# Shaping a minibinder against CobC1, mutant by mutant

A tryptophan on one of the target's helices is the landmark of this site, lying near a second tryptophan and a tyrosine, with charged side chains on either side. The target is CobC1 from Clostridiaceae, and the binder is a helical minibinder of 94 residues. All structures here are computed, and every outcome is an assessment of the modelled interface rather than a measurement.

Target sequence: MVKLYLVRHGETIWNIERKMQGGMKDSPLTKKGIEQANLLKNRMENINFDIIYSSPLERAVKTSRIVAAQRNIPIIKDDRLMEIDIGEWGGLTKEQARERNPEQLNNFWTNPKIYVPDTGESFAQVKTRVVSLIKEIISKYEGKSILIVTHTVILRIMMAYFENRPLDELWEGSYIHQASLSEVEIENGCYNILLYGDTSHLGEIKSVNTI

Starting binder: MSEFEKKIVKYFRLFAKKDNADHADFSMFRLLAIIELVKNPKKFSKKERKKVLRLLKSQRLQVSEFKKLDKEGKEFLKEVIKKLDKYIEIIKKL

A model of the two together, with the target as the first chain:
């Protein structure tokens, strides 16, 4: 049996500014994002991880380091966990991206299979690298518990894979919040989803930036 | 842009300030994309109807997950859900 704990990074500055980040741009965690990561740390303090896999993007690395706290657990940065490359949409608001290409922005949300990136990745390309990593982890870490810290599209693809859902069902399910926790048990080629984007550790955190 | 779509933009920008900016943006832009998609429902094949029903139900779930709204915002979300339920019924009857 392999146990996966899947985490979306904490809130970032560009999340507040409503700017798209993707895999080629980054912004720091907010004070609230750091607090979210600390609440996740507290929820997980009695869970023994053997290894942490993190997106190399700083927003994910910072979240990983906070959750690891003082534990002496290896953190492996893996490029297959980077957010979808959204090309020239990086740094734009969603309104600005819509103005540039309304048809492809609509496809991004309603028709992932037919989304054609200008200079970035298709959802199929992202699925290929994500599934490659999942298969590697399952084959390498029998009997182990793995924490994975990554991004929205990557988590959506992972959960769709575990639920045997095609790419055109990518956005189904509950919203996957910053610093949410998903949990999957993998045994004999069967996937058992125990948590899906759970936020019970977050409560109703107010933004510390209002003070 | 329709009057309803203008209200979506207005209220989801308020939701971004009161609840979660990322969730509000996700829901707003996906909702606007779904409304555009379902403008002419008679064009959908049987396979496309199943996909559109899944999109509508998924959006209905995700907008219902906002927690930190005032009375006016909660009332607008009820209007959104009612509209999504109407589209669901239209597609089912095709």
């Amino acid at each position: 049996m392999v146990k996966l704990y899947l985490v979306r990074h904490g809130e970032t500055i560009w999340n507040i500014e409503r700017k798209m980040q993707g895999g080629m741009k980054d912004s720091p965690l907010t004070k609230k994002g750091i607090e979210q990561a600390n609440l996740l740390k507290n929820r997980m303090e009695n869970i023994n991880f053997d290894i942490i896999y993190s997106s190399p993007l700083e927003r994910a690395v910072k979240t990983s380091r906070i959750v690891a706290a003082q534990r002496n657990i290896p953190i492996i940065k893996d490029d297959r966990l980077m957010e979808i490359d959204i090309g020239e949409w990086g740094g734009l608001t969603k309104e600005q991206a819509r103005e540039r290409n309304p048809e492809q922005l609509n496809n991004f949300w309603t028709n992932p299979k037919i989304y054609v990136p200008d200079t970035g990745e298709s959802f199929a390309q992202v699925k290929t690298r994500v599934v490659s990593l999942i298969k590697e982890i399952i084959s390498k870490y029998e009997g182990k518990s793995i924490l994975i810290v990554t991004h929205t599209v990557i988590l959506r693809i992972m959960m769709a894979y575990f639920e045997n859902r095609p790419l055109d069902e990518l956005w189904e399910g509950s919203y996957i919040h910053q610093a949410s926790l998903s949990e999957v048990e993998i045994e004999n080629g069967c996937y058992n989803i125990l948590l899906y984007g759970d936020t019970s550790h977050l409560g109703e955190i107010k933004s510390v930036n209002t003070i | 842009m329709s009057e309803f779509e203008k209200k979506i933009v207005k209220y989801f920008r308020l939701f971004a300030k009161k609840d979660n900016a990322d969730h509000a943006d996700f829901s707003m832009f996906r909702l606007l994309a779904i409304i555009e998609l379902v403008k002419n429902p008679k064009k959908f094949s049987k396979k496309e109807r199943k996909k559109v029903l899944r999109l509508l139900k998924s959006q209905r779930l995700q907008v219902s997950e906002f927690k930190k709204l005032d009375k006016e915002g909660k009332e607008f979300l009820k209007e959104v859900i009612k509209k999504l339920d109407k589209y669901i019924e239209i597609i089912k009857k095709l």

In the starting model, the binder's second helix lies across target Trp109, Trp171 and Tyr175, while its third helix follows the target loop around Glu172. Each mutant is built from, and compared with, the best design so far, called the incumbent.

## 1. Glu36→Asp and Leu55→Met

Binder Glu36, in helix 2, grazes target Asn106, and binder Leu55, in helix 3, rests against target Thr110.

The mutant ranks better and becomes the incumbent, carrying both mutations forward. Asp36 and Met55 keep much the same contacts as their predecessors. Flexible methionine may fit the threonine more comfortably, but the contacts do not explain the gain, and neither mutation is tested alone.

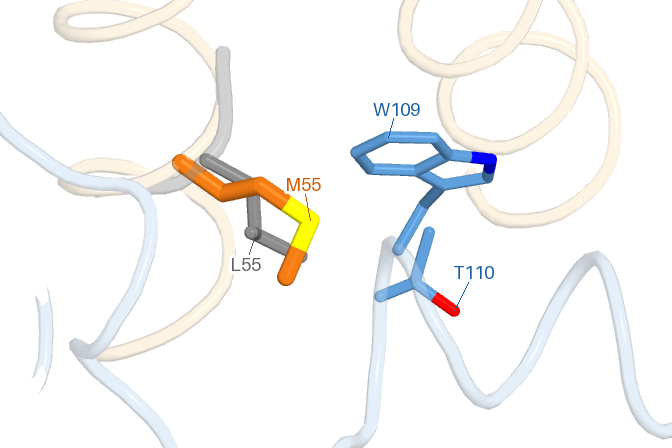
Leu55→Met beside target Trp109 and Thr110, with the old side chain in gray, the new one in orange and target residues in blue. In every panel, a dashed line is a polar contact in that particular model; the text counts only contacts that most of the models share.

## 2. Asn20→Trp and Ala33→Ser

From a binder loop, Asn20 hydrogen-bonds to target His177 and Gln178. Binder Ala33, in helix 2, sits against target Asn106.

Predicted affinity is lower. Trp20 spreads over a target patch including Lys32, His177 and Ile205, but gives up the asparagine's hydrogen bonds. Ser33 bonds to target Arg98 and Asn106. The added contacts may not repay the lost bonds or the cost of partly burying a hydroxyl.

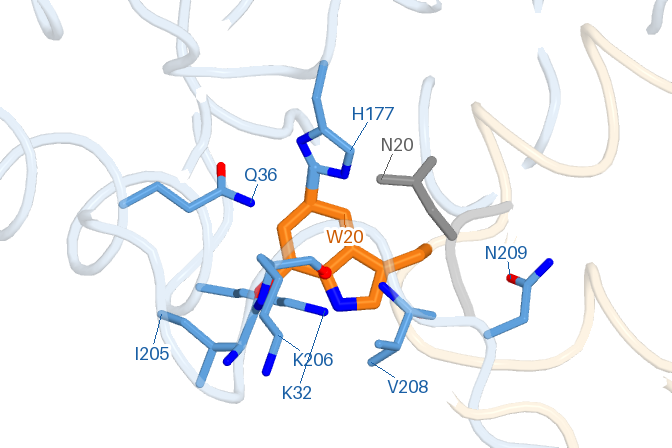
Asn20→Trp with target residues including Lys32, Gln36, His177 and Ile205.

## 3. His23→Tyr and Asp25→Pro

Early in helix 2, binder His23 leans on target Tyr175 and makes a backbone hydrogen bond to it. Binder Asp25 pairs with target Arg18 and touches target Lys94.

This mutant scores far below the incumbent. It cannot be placed reliably on the target, so its contacts are unknown. Proline is a plausible cause, since it removes a charge and can distort a helix, though the bulkier tyrosine may contribute.

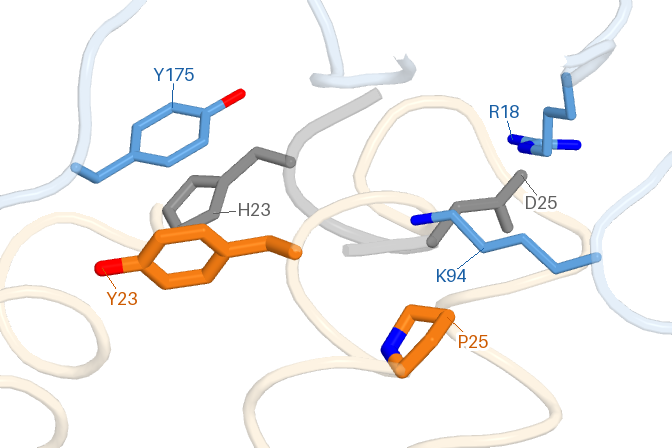
His23→Tyr and Asp25→Pro with target Arg18, Lys94 and Tyr175.

## 4. Asp22→Gly and Leu32→Glu

Binder Asp22 forms a salt bridge with target Arg8 and hydrogen bonds with target Asn15 and Tyr175. Farther along helix 2, Leu32 just reaches target Arg98.

The pair is predicted to destabilize the complex greatly. Glu32 gains a salt bridge to Arg98, but the binder shifts, and Gly22 makes only a backbone hydrogen bond with target Ser207. Binder Asn20 and His23 also lose hydrogen bonds. The aspartate's network probably helps hold this end of the helix in place.

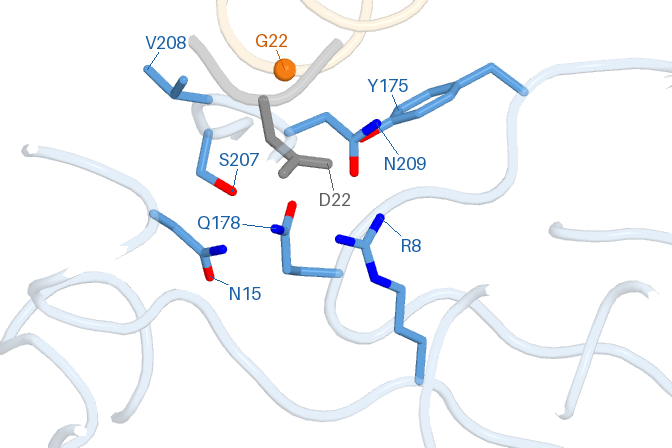
Asp22→Gly with target residues including Arg8, Asn15, Tyr175 and Ser207.

## 5. Arg30→Lys and Leu32→Lys

Binder Arg30, midway along helix 2, lies against target Trp109 and Trp171, while binder Leu32 brushes target Arg98.

The result ranks far worse, and no dependable binding mode emerges. Lysine keeps arginine's charge but lacks the flat guanidinium group that suits aromatic rings. Lys32 could also repel target Arg98, and the two effects cannot be separated.

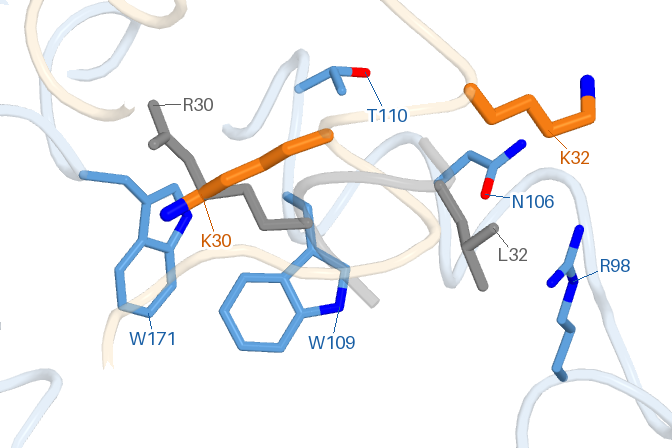
Arg30→Lys and Leu32→Lys, laid onto the earlier design's pose, with target residues including Arg98, Trp109 and Trp171.

## 6. Asp19→Ile and Phe29→Ile

Asp19, in a binder loop, has no lasting contact with the target. Binder Phe29, in helix 2, nestles among target Lys94, Glu95 and Trp109.

The prediction is essentially unchanged, so the incumbent stays. Ile29 touches target Lys94, Leu105 and Trp109, and Ile19 skims target Lys32. Hydrophobic bulk may therefore matter more than an aromatic ring at position 29.

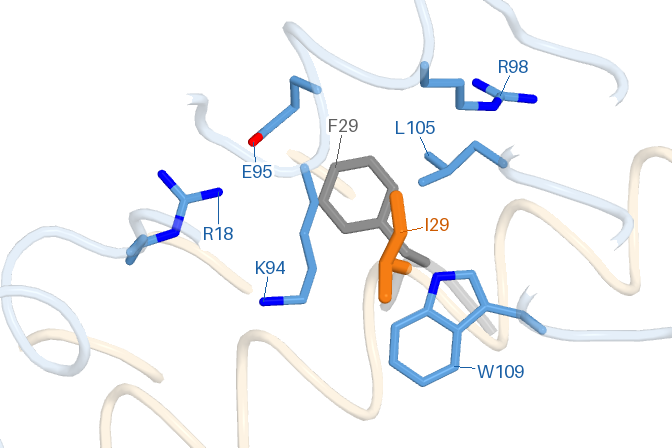
Phe29→Ile with target residues including Lys94, Glu95, Leu105 and Trp109.

## 7. Ala21→Gln and Asp22→Tyr

At the start of helix 2, binder Ala21 lightly touches target Asn15, Ile16 and Arg18. Its neighbour Asp22 links target Arg8, Asn15 and Tyr175.

The mutant comes out behind in the prediction. Gln21 hydrogen-bonds to the target backbone at Asn15 and Ile16, and Tyr22 bonds to target Glu11, but the salt bridge to Arg8 is gone. These neutral contacts seem an incomplete substitute for the aspartate's network.

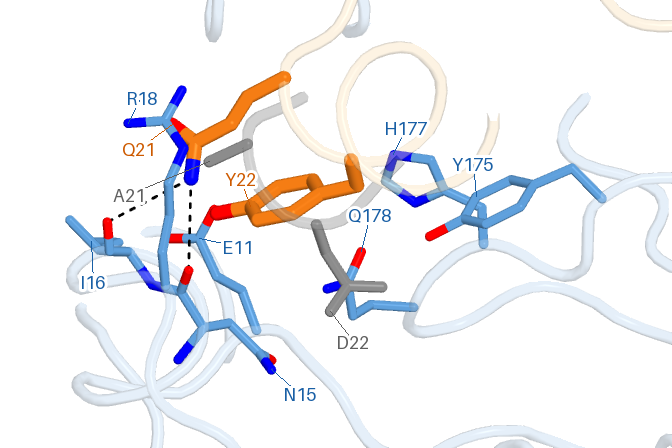
Ala21→Gln and Asp22→Tyr with target residues including Glu11, Asn15, Ile16 and Tyr175.

## 8. Arg30→Glu and Lys68→Trp

Binder Arg30 spans target Trp109 and Trp171. Binder Lys68, late in helix 3, lies against target Lys206.

Predicted affinity is much lower. Glu30 still meets Trp109 but loses Trp171, and Trp68 only grazes target Thr210. The binder moves, and its Glu65 loses a hydrogen bond to the backbone of target Tyr175. A short acid is probably a poor replacement for arginine against the rings, although Trp68 may share responsibility.

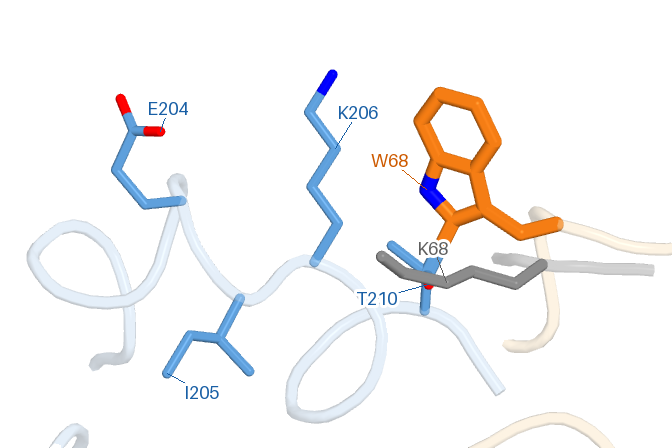
Lys68→Trp with target Glu204, Ile205, Lys206 and Thr210.

## 9. Gln59→Val and Asp70→Ala

Neither binder Gln59, in helix 3, nor binder Asp70, in a loop, keeps up any contact with the target.

The mutant scores above the incumbent and replaces it, so both mutations are kept. Val59 and Ala70 do not engage the target either. Elsewhere, binder Ala16 settles against target Arg18, binder Leu32 closes on target Arg98, and binder Arg30 hydrogen-bonds to the backbone of target Trp109. Other contacts lapse, including the bond from binder Asn20 to target His177. The effect may be an indirect reseating of the helices, but the contacts do not establish a cause.

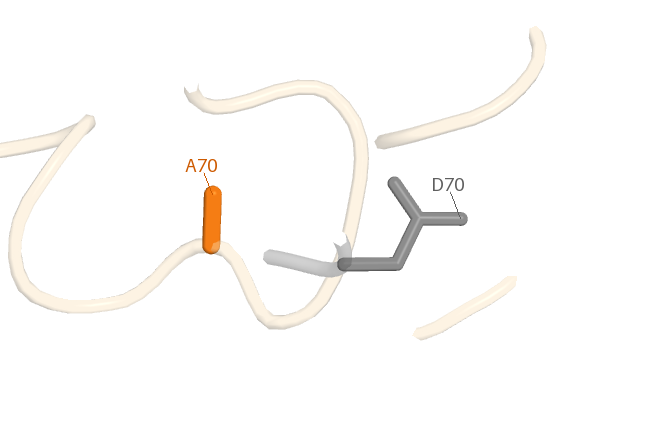
Asp70→Ala, with the old binder laid onto the new pose and no target residue near enough to draw.

## 10. Ala33→Tyr and Ser58→Lys

Binder Ala33 sits against target Asn106, and binder Ser58, in helix 3, against target Glu172.

In the prediction this pair falls far behind, leaving the binder's placement uncertain. Lysine near a glutamate looks attractive, but both mutations put large side chains where small ones already meet the target. Crowding is a likely explanation.

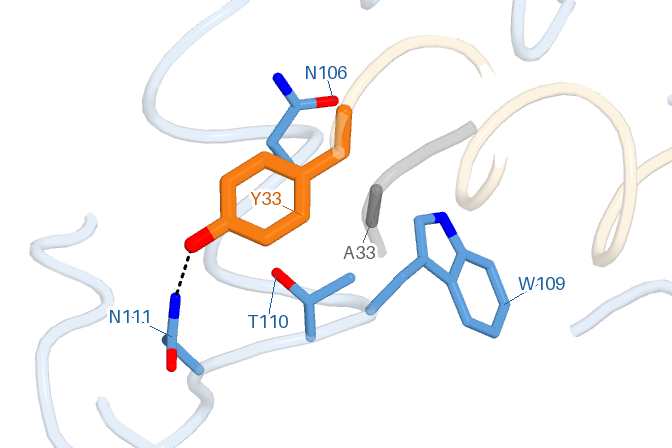
Ala33→Tyr with target Asn106, Trp109, Thr110 and Asn111.

## 11. Asp19→Ser and Glu65→Leu

Binder Asp19 has no regular partner on the target. Binder Glu65, in helix 3, rests on target Ser174 and hydrogen-bonds to it.

The mutant ranks much worse. Ser19 and Leu65 make only glancing contact with target Val208 and Ile211, respectively. The binder shifts and loses the contacts gained in mutant 9. Since leucine's side chain cannot hydrogen-bond, losing the link to Ser174 is the likelier cause.

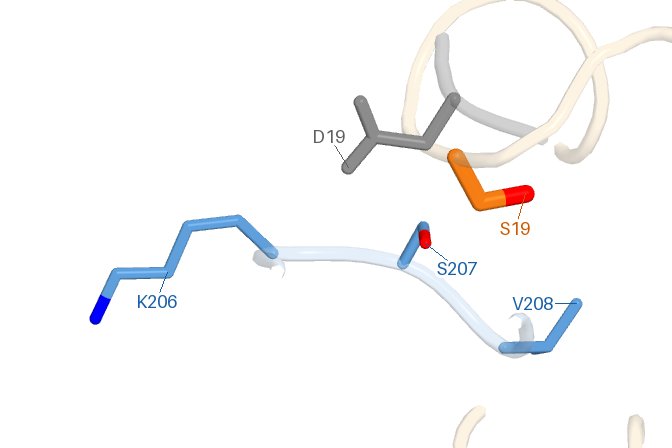
Asp19→Ser with target Lys206, Ser207 and Val208.

## 12. Asp22→Glu and Leu32→His

Binder Asp22 bonds to target Arg8, Asn15 and Tyr175, and binder Leu32 now lies along target Arg98.

Predicted affinity drops sharply. Yet Glu22 preserves those bonds and adds one to target Gln178, while His32 retains only a light touch on Arg98. The contacts hardly account for so large a loss. Strain from the longer acid, the missing leucine packing, or both could be involved.

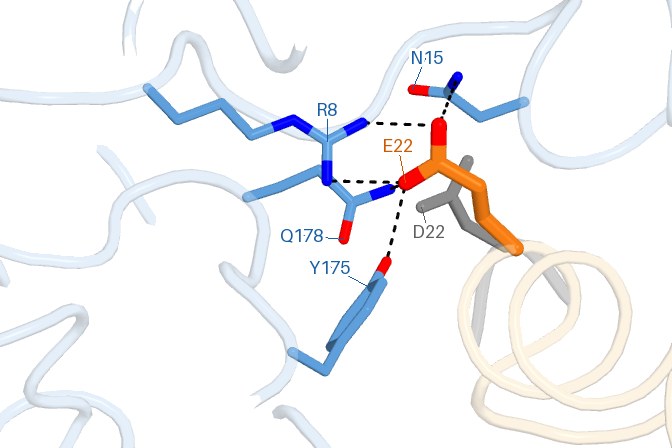
Asp22→Glu with target Arg8, Asn15, Tyr175 and Gln178.

## 13. Asp25→Ala and Leu32→Val

Binder Asp25 lies against target Arg18 and Lys94, forming a salt bridge with the arginine. Binder Leu32 rests on target Arg98.

Together the mutations are predicted to destabilize the complex severely. Ala25 still touches both basic residues but cannot balance their charge, and Val32 scarcely reaches Arg98. Either loss could matter, as could valine's weaker preference for helices.

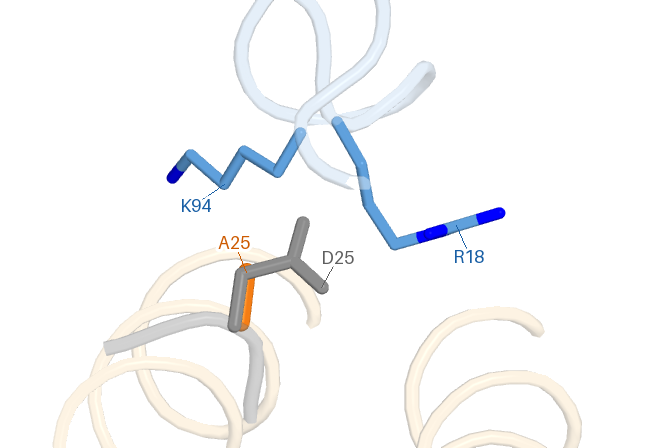
Asp25→Ala with target Arg18 and Lys94.

## 14. Asp19→Arg and Phe26→Gln

Binder Asp19 makes no persistent contact, whereas binder Phe26, in helix 2, fits among target Trp109, Trp171 and Tyr175.

This mutant scores below the incumbent. Gln26 keeps Trp109 and Tyr175 but loses Trp171, and Arg19 brushes target Val208 and Asn209. A polar amide probably fills this aromatic cluster less well than a phenyl ring.

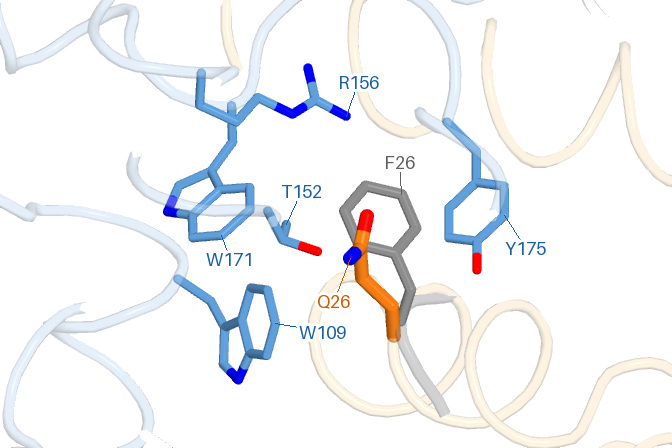
Phe26→Gln with target Trp109, Thr152, Arg156, Trp171 and Tyr175.

## 15. Asp22→Ile and Arg30→Asn

Binder Asp22 holds its polar network around target Arg8. Binder Arg30 lies on target Trp109 and Trp171 and bonds to the backbone of Trp109.

The mutant comes out far behind, with no trustworthy model of the complex. Isoleucine cannot form a salt bridge, and asparagine is probably too short to span the tryptophans, so both positions may lose their hold.

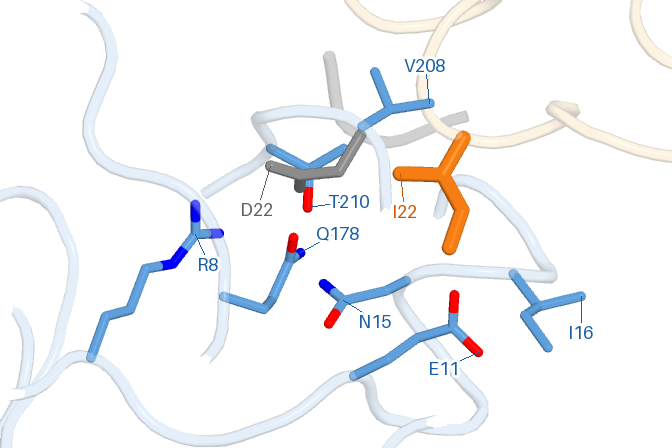
Asp22→Ile with target residues including Arg8, Glu11, Asn15 and Gln178.

## The final design

The best design is mutant 9, which carries Glu36→Asp, Leu55→Met, Gln59→Val and Asp70→Ala. It ranks far better than the starting binder, and its interface is predicted with confidence.

Final binder: MSEFEKKIVKYFRLFAKKDNADHADFSMFRLLAIIDLVKNPKKFSKKERKKVLRMLKSVRLQVSEFKKLAKEGKEFLKEVIKKLDKYIEIIKKL

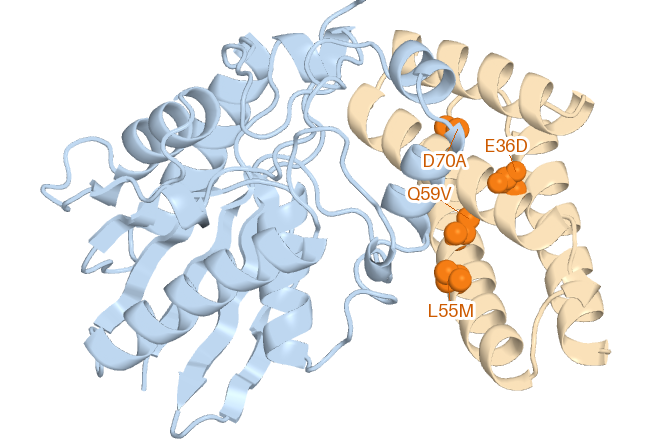
The final complex, with the target in pale blue, the binder in pale orange and side chains that differ from the start as orange spheres.

## What CobC1 wants from a binder

The predictions favor a helix 2 that presents Phe26 and Arg30 to the target's aromatic cluster, supported by a hydrophobic side chain at position 29, where isoleucine appears tolerated. They favor aspartates at binder positions 22 and 25, facing target Arg8 and Arg18, and leucine at 32 against target Arg98.

On helix 3, the favored design bonds Glu65 to target Ser174 and rests Met55 on target Thr110. It also pairs binder Lys51 and Arg54 with the target's acidic loop and bonds binder Gln62 to that loop's backbone, although these last positions are never varied.

The predictions disfavor large side chains at binder positions 33 and 58, proline at 25, and trading established polar bonds for extra bulk. Even conservative replacements at 22, 30 and 32 occur in mutants that rank far worse. Because every mutation comes with a partner, these preferences remain inferences. The predicted gains come from modest changes at the edge of the interface or away from it, with the central side chains left intact.